Shaping an antibody against an arginine-rich surface

An arginine projects from a helix of the target, a DUF982 domain-containing protein from an unclassified Mesorhizobium, and meets two phenylalanines and a glutamate of the starting antibody Fv. More arginines lie nearby, beside a nonpolar patch. Every structure and outcome here is a computer prediction, not a measurement.

Target: MDHAHAISLVTMARHAWLNGFPITADVYMRQALRCANRLRDGRYKRQIFVIRNKMRPRVAAALSPSPVGV

Starting Fv: VH: QVQLQQWGAGLLKPSETLSLTCGVYGESISDYFWSWVRQPPGKRLEWIGEILNGGPAEYHPSLKSRVTISLDMSKNQFSLNLTSVTAADTAVYFCARFIDDGTPSLDPWGQGTLVTVSS VL: DIQMTQSPSFVSASVGDRVTITCRASQGISKYLAWYQQKPGKAPKLVIYAASSLQSGVPSRFSGSGSGTEFTLTISSLQPEDFATYYCQHVAYGPSFGQGTKLEIK

Predicted starting complex, target first:
Amino acid sequence: MDHAHAISLVTMARHAWLNGFPITADVYMRQALRCANRLRDGRYKRQIFVIRNKMRPRVAAALSPSPVGV
Amino acid sequence: QVQLQQWGAGLLKPSETLSLTCGVYGESISDYFWSWVRQPPGKRLEWIGEILNGGPAEYHPSLKSRVTISLDMSKNQFSLNLTSVTAADTAVYFCARFIDDGTPSLDPWGQGTLVTVSS
Amino acid sequence: DIQMTQSPSFVSASVGDRVTITCRASQGISKYLAWYQQKPGKAPKLVIYAASSLQSGVPSRFSGSGSGTEFTLTISSLQPEDFATYYCQHVAYGPSFGQGTKLEIK
């Protein structure tokens, strides 16, 4: 696992998020955090954490009863 | 193969703090999310929360105010603290690894610890 | 939370029977569903991940299907060691489990 793989995961997460799939986006972001931990890259991990936190309000909304359009 | 073993006090009085530890053998604890799950007698499994080394930690909303999950890299262990216990917290508590290499699931699991809170 | 509802809650069946257990999510979870087998006094054991993928070491009589909101676990020819409680779980967020299906010998 390398930095290119972590960047790919974040890219896939952003794509899923922009296309209305916040659950899938958060799955990729969780994997990216693990990858950053394996790389011991604390600066990149913090960047991933900031990105994920911007997504978390939409992820929480997707868990609400009967969201429009899934 | 990866194995989880757990330990801690199994008999508590109301208002005490539940404290359990899970030891991880066969791999580094730093590379995965690690979870606690409980099962009240005769009831469904209930996810408590999870942690990645160095954060983030996430907790079930109903337990968030009372629960802390922490991780000790030097011992390759993670722990559960649940404060202000009541009889409703009586359950078998399990630790587990959250595996998500494209296929999210909980595997493996610890052996379980029965925690009884006296009424 | 995404609610996971299993049906039936109980199955009474004989060795050799085909058994199907259903799990329904309150909203779409794609393929992010796992099935677990639990015997009394033991920890759950992963059977199916990603809705339909068989975990290593699990007999081929077990299969899973579904995506989105409706999922099934099927045991094609029940064996004595299959009598247990089965749980589904969504695994995307703070995961939640179905209420379980207890499979009992008839």

Numbering is sequential along each chain. Antibody residues carry the label VH or VL, and unlabelled residues belong to the target. Each mutant is built from the baseline, the best design so far, and its replacements are kept only if it improves on that design.

Mutant 1. VH receives tryptophan in place of Gly54 and asparagine in place of Phe98. All told, this mutant is predicted to bind more weakly. VH Gly54 only grazes Lys45 in the baseline, while VH Phe98 rests against Arg30. The mutant cannot be placed reliably on the target, so either added bulk or lost packing could be responsible.

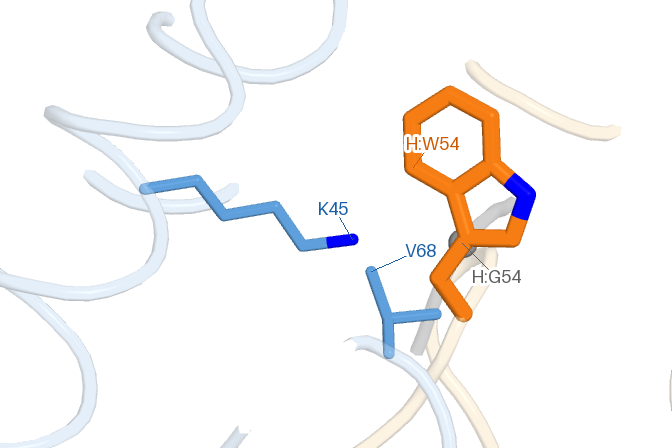
Tryptophan in place of VH Gly54 near Lys45 and Val68, with the old residue gray, the new one orange and target residues blue. Here and below, any dashes link polar atoms that lie close in one sampled model; the text counts only contacts that most of the models share.

Mutant 2. Computationally, the antibody with isoleucine in place of VH Phe33 and lysine in place of VL Tyr32 compares very unfavorably with the baseline. The original VH ring lies against Arg30 and Arg34, the VL ring against Thr24 and Val27. No dependable complex emerges; plausibly the rings are missed, or lysine suits this basic target poorly.

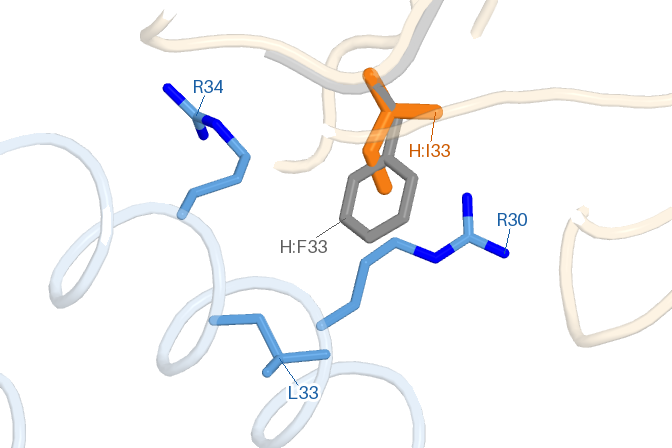
Isoleucine in place of VH Phe33, overlaid on the baseline pose beside Arg30, Leu33 and Arg34.

Mutant 3. With serine in place of VH Gly102 and asparagine in place of VH Pro104, predicted binding is judged about equivalent. The glycine's faint touch on Gln31 gives way to no lasting contact, and the proline's packing on Val27 to a brush with Val27 and Gln31. The antibody shifts, with gains and losses elsewhere that may cancel.

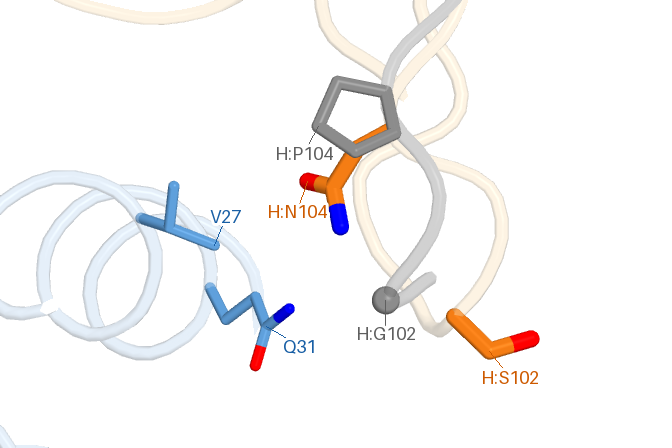
Asparagine in place of VH Pro104 and serine in place of VH Gly102, with Val27 and Gln31.

Mutant 4. Tyrosine in place of VH Phe33, with tryptophan in place of VL Tyr93, renders the antibody a far less potent binder in the model. VL Tyr93 hydrogen-bonds to the Pro22 backbone and nestles among Ile23, Asp26, Val59 and Leu63. A larger ring may not fit there, but the mutant's placement is uncertain and neither replacement is tested alone.

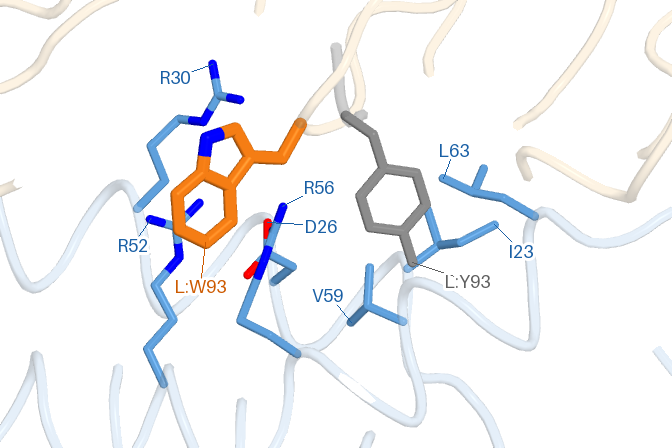
Tryptophan in place of VL Tyr93, overlaid on the baseline pose near Ile23, Asp26, Val59 and Leu63.

Mutant 5. Alanine in place of VH Asp31, with isoleucine in place of VH Glu58, yields an antibody expected to grip far less firmly. The aspartate forms a salt bridge with Arg38, and the glutamate with Arg52 and Arg56. The new geometry is unresolved, but nonpolar side chains cannot pair with these charges, a likely cause of the decline.

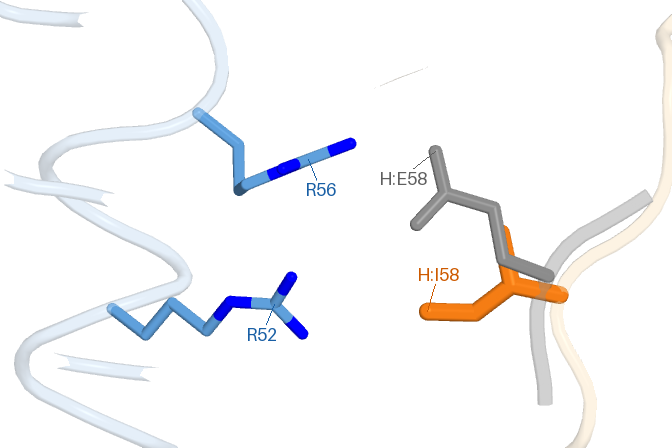
Isoleucine in place of VH Glu58, overlaid on the baseline pose beside Arg52 and Arg56.

Mutant 6. Tyrosine in place of VH Ser30, with asparagine in place of VH Tyr32, seems to enhance predicted affinity. The new tyrosine keeps the backbone hydrogen bond to Asn37 and adds packing against Asn37 and Arg40. The asparagine hydrogen-bonds to Arg34, where the old ring lay. Together these apparently outweigh the loss of the salt bridge between VH Asp100 and Arg34. Both enter the baseline.

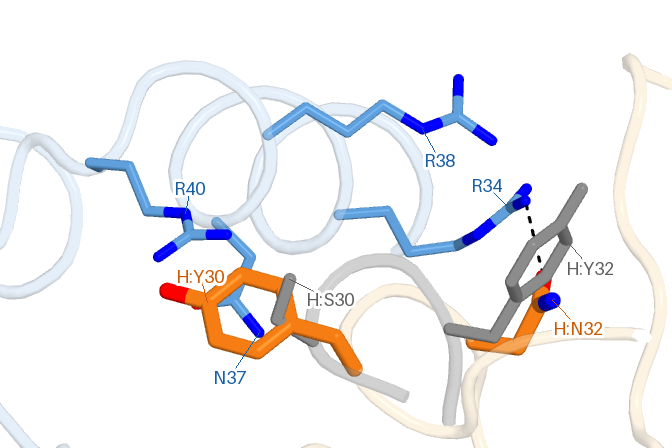
Tyrosine in place of VH Ser30 and asparagine in place of VH Tyr32, with Arg34, Asn37, Arg38 and Arg40.

Mutant 7. VH receives aspartate in place of Phe33 and asparagine in place of Leu52. Overall, the mutant is predicted to bind far more weakly. The phenylalanine covers Arg30 and Arg34, and the leucine Leu33 and Asn37. No trustworthy structure results, but an acid near arginines apparently cannot make up for this much lost nonpolar surface.

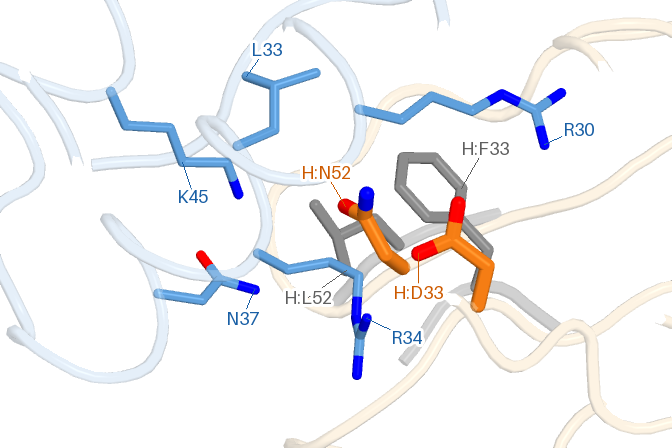
Asparagine in place of VH Leu52 and aspartate in place of VH Phe33, overlaid on the baseline pose near Arg30, Leu33, Arg34 and Asn37.

Mutant 8. The antibody carrying alanine in place of VH Glu58 and aspartate in place of VL Tyr93 is computed to bind much less favorably. It gives up the acid that pairs with Arg52 and Arg56 and the ring that meets Ile23, Asp26 and Val59. Repulsion from Asp26 is also possible, though the new contacts cannot be established.

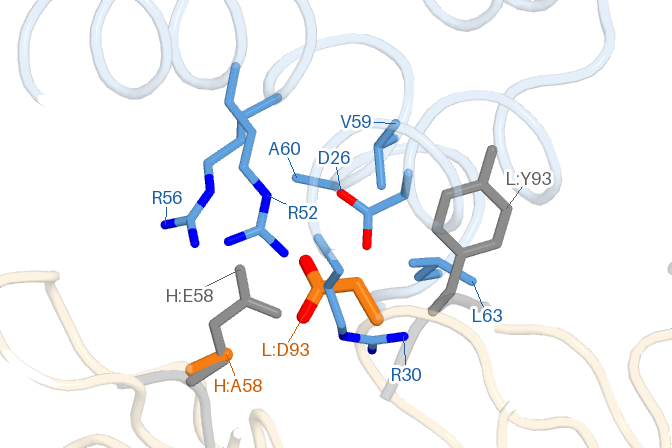
Aspartate in place of VL Tyr93 and alanine in place of VH Glu58, with Asp26, Arg52, Arg56 and Val59.

Mutant 9. With proline in place of VH Glu50 and phenylalanine in place of VH Glu58, modelled binding is judged far worse. Neither newcomer can reproduce the glutamates' salt bridges to Arg30, Arg52 and Arg56, and proline may also distort the backbone. The model finds no convincing arrangement for the complex.

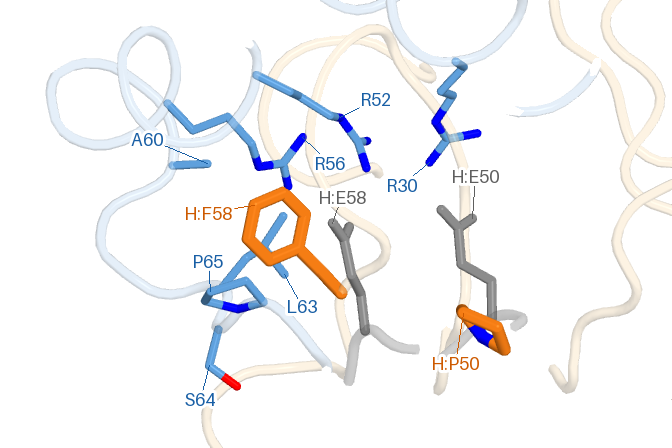
Phenylalanine in place of VH Glu58 and proline in place of VH Glu50, overlaid on the baseline pose near Arg30, Arg52 and Arg56.

Mutant 10. Tyrosine in place of VH Phe33, with glutamate in place of VH Phe98, renders predicted binding far stronger. The tyrosine preserves the packing on Arg30 and Arg34 and adds a hydrogen bond to the Arg30 backbone. The glutamate trades packing on Arg30 for salt bridges to both arginines, and the antibody shifts. Ring and acid plausibly cooperate, since arginine offers both a packing surface and a charge. Both are kept.

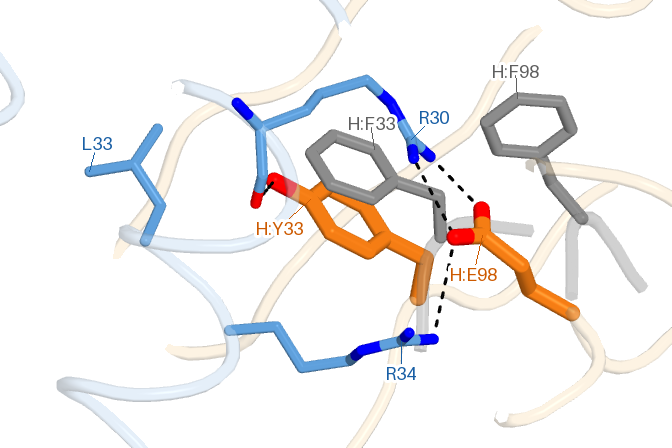
Tyrosine in place of VH Phe33 and glutamate in place of VH Phe98, with Arg30, Leu33 and Arg34.

Mutant 11. Serine in place of VH Leu52, with leucine in place of VH Pro104, yields a much looser predicted grip. The new leucine touches Arg30 as the proline does, but the serine abandons Leu33, Arg34 and Asn37. The antibody moves, losing hydrogen bonds from VH Tyr30, VH Asp31 and VH Tyr33, perhaps because it lacks that nonpolar support.

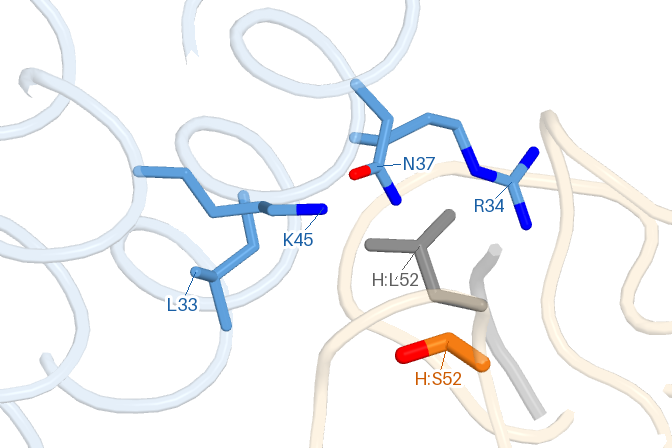
Serine in place of VH Leu52, with Leu33, Arg34, Asn37 and Lys45.

Mutant 12. Glutamine in place of VH Glu50, with glutamate in place of VH Asp100, seems to diminish computed affinity sharply. The salt bridge from VH position 50 to Arg30 becomes a hydrogen bond, while the longer acid at VH position 100 still pairs with Arg38 but loses a backbone hydrogen bond to Arg34. The missing charge may matter, although its effect is not isolated.

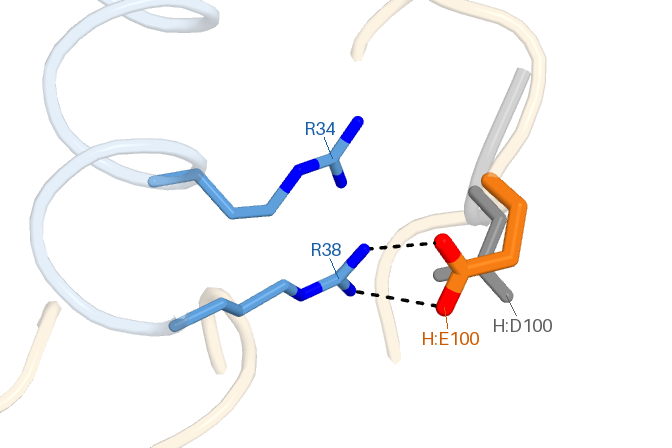
Glutamate in place of VH Asp100, with Arg34 and Arg38.

Mutant 13. VH receives aspartate in place of Tyr30 and leucine in place of Thr103. On balance, the mutant is expected to bind more weakly. The aspartate gains a salt bridge to Arg40 but loses the ring's packing on Asn37. The leucine, like the threonine, only skims the target. An added charge pair evidently does not guarantee improvement.

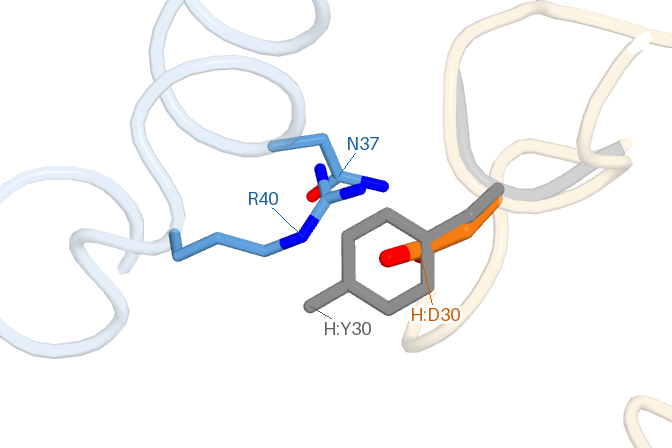
Aspartate in place of VH Tyr30, with Asn37 and Arg40.

Mutant 14. Computationally, the antibody carrying serine in place of VH Gly102 and phenylalanine in place of VL Tyr32 binds more favorably than the baseline. The serine exchanges a backbone hydrogen bond to Gln31 for packing on Tyr28. The phenylalanine retains Thr24 and Val27 and also reaches Tyr28. This packing, with new backbone hydrogen bonds from VH Asp101 to Gln31 and Arg34, may outweigh the lost bridge between VH Glu58 and Arg52. Both replacements are kept.

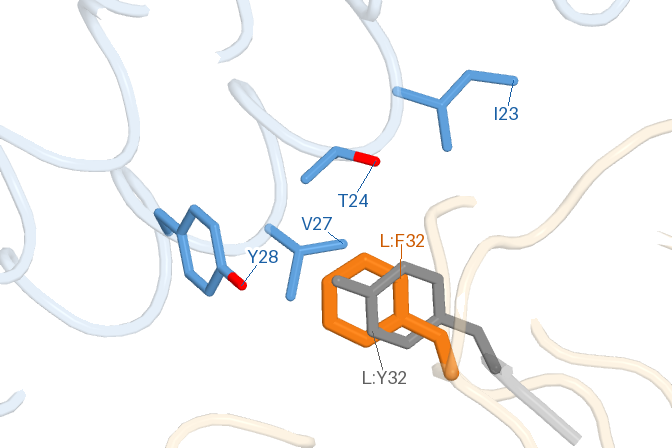
Phenylalanine in place of VL Tyr32, with Ile23, Thr24, Val27 and Tyr28.

Mutant 15. With arginine in place of VH Leu52 and asparagine in place of VH Asp100, predicted binding is judged far worse. The leucine sits against Leu33, Arg34 and Asn37, and the aspartate pairs with Arg38. The mutant has no well-defined position, but adding a positive charge while removing a negative one probably works against so basic a helix.

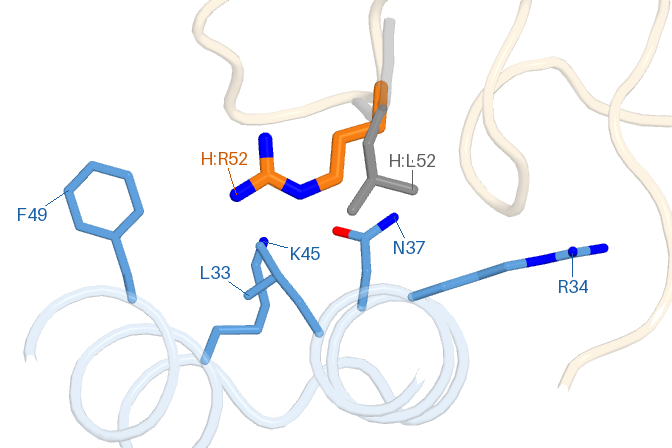
Arginine in place of VH Leu52, with Leu33, Arg34, Asn37, Lys45 and Phe49.

Mutant 16. Leucine in place of VH Asn53, with glycine in place of VH Ser102, renders modelled binding far weaker. The leucine keeps the backbone hydrogen bonds to Asn37 and Lys45. The glycine regains Gln31 but leaves Tyr28, and VH Asp101 loses its backbone bonds. These changes do not clearly explain so large a drop.

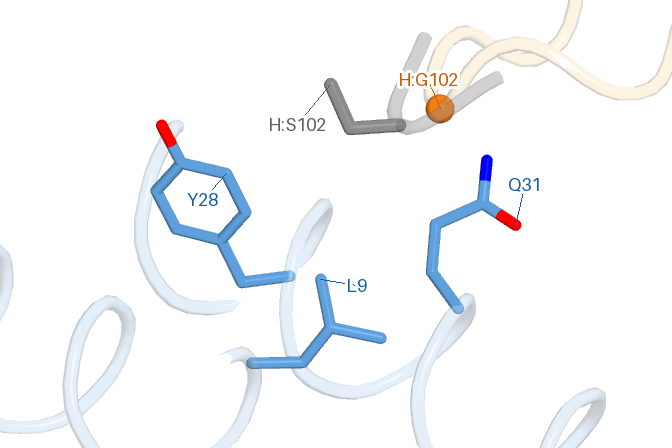
Glycine in place of VH Ser102, with Leu9, Tyr28 and Gln31.

Mutant 17. Arginine in place of VH Asn32, with tryptophan in place of VH Tyr33, yields an antibody predicted to hold far less firmly. The tryptophan reproduces the tyrosine's contacts, whereas the arginine replaces a hydrogen bond to Arg34 with a like charge pressed against it. Repulsion is a reasonable inference, though the larger ring may contribute.

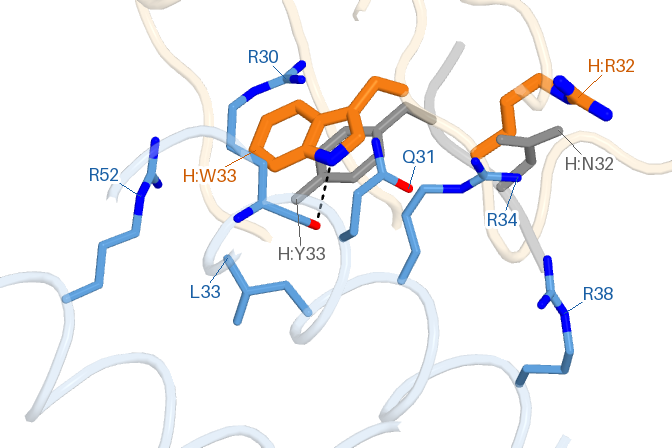
Tryptophan in place of VH Tyr33 and arginine in place of VH Asn32, with Arg30, Leu33, Arg34 and Arg38.

The best design is mutant 14, whose interface is confidently modelled and whose predicted binding is far better than the starting antibody's. It carries Tyr30, Asn32, Tyr33, Glu98 and Ser102 in VH, and Phe32 in VL.

Final Fv: VH: QVQLQQWGAGLLKPSETLSLTCGVYGESIYDNYWSWVRQPPGKRLEWIGEILNGGPAEYHPSLKSRVTISLDMSKNQFSLNLTSVTAADTAVYFCAREIDDSTPSLDPWGQGTLVTVSS VL: DIQMTQSPSFVSASVGDRVTITCRASQGISKFLAWYQQKPGKAPKLVIYAASSLQSGVPSRFSGSGSGTEFTLTISSLQPEDFATYYCQHVAYGPSFGQGTKLEIK

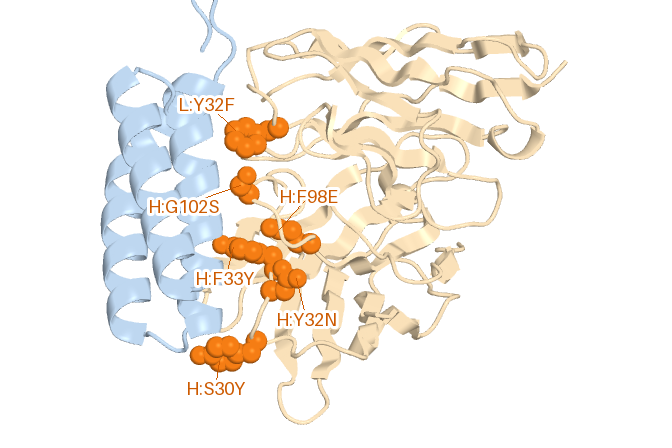
The final complex, with the target pale blue, the antibody pale orange and side chains that differ from the start as orange spheres.

The predictions favor a binder that meets this target's arginines with both acids and rings. At the center, VH Glu50 pairs with Arg30, VH Glu98 pairs with Arg30 and Arg34, and VH Tyr33 lies against both. Acids at VH positions 31, 58 and 100 engage Arg40, Arg56 and Arg38, respectively. Around them, the favored design has tyrosine at VH 30, neutral amides at VH 32 and 53, and leucine at VH 52. VL Phe32 and VH Ser102 cover Tyr28, while VL Tyr93 covers Val59 and Leu63.

The predictions disfavor positive charge near Arg34, removal of the interface acids, and small polar side chains at VH 33, VH 52 or VL 93. Because every mutant carries two replacements, these preferences are inferred from pairs rather than established for single residues.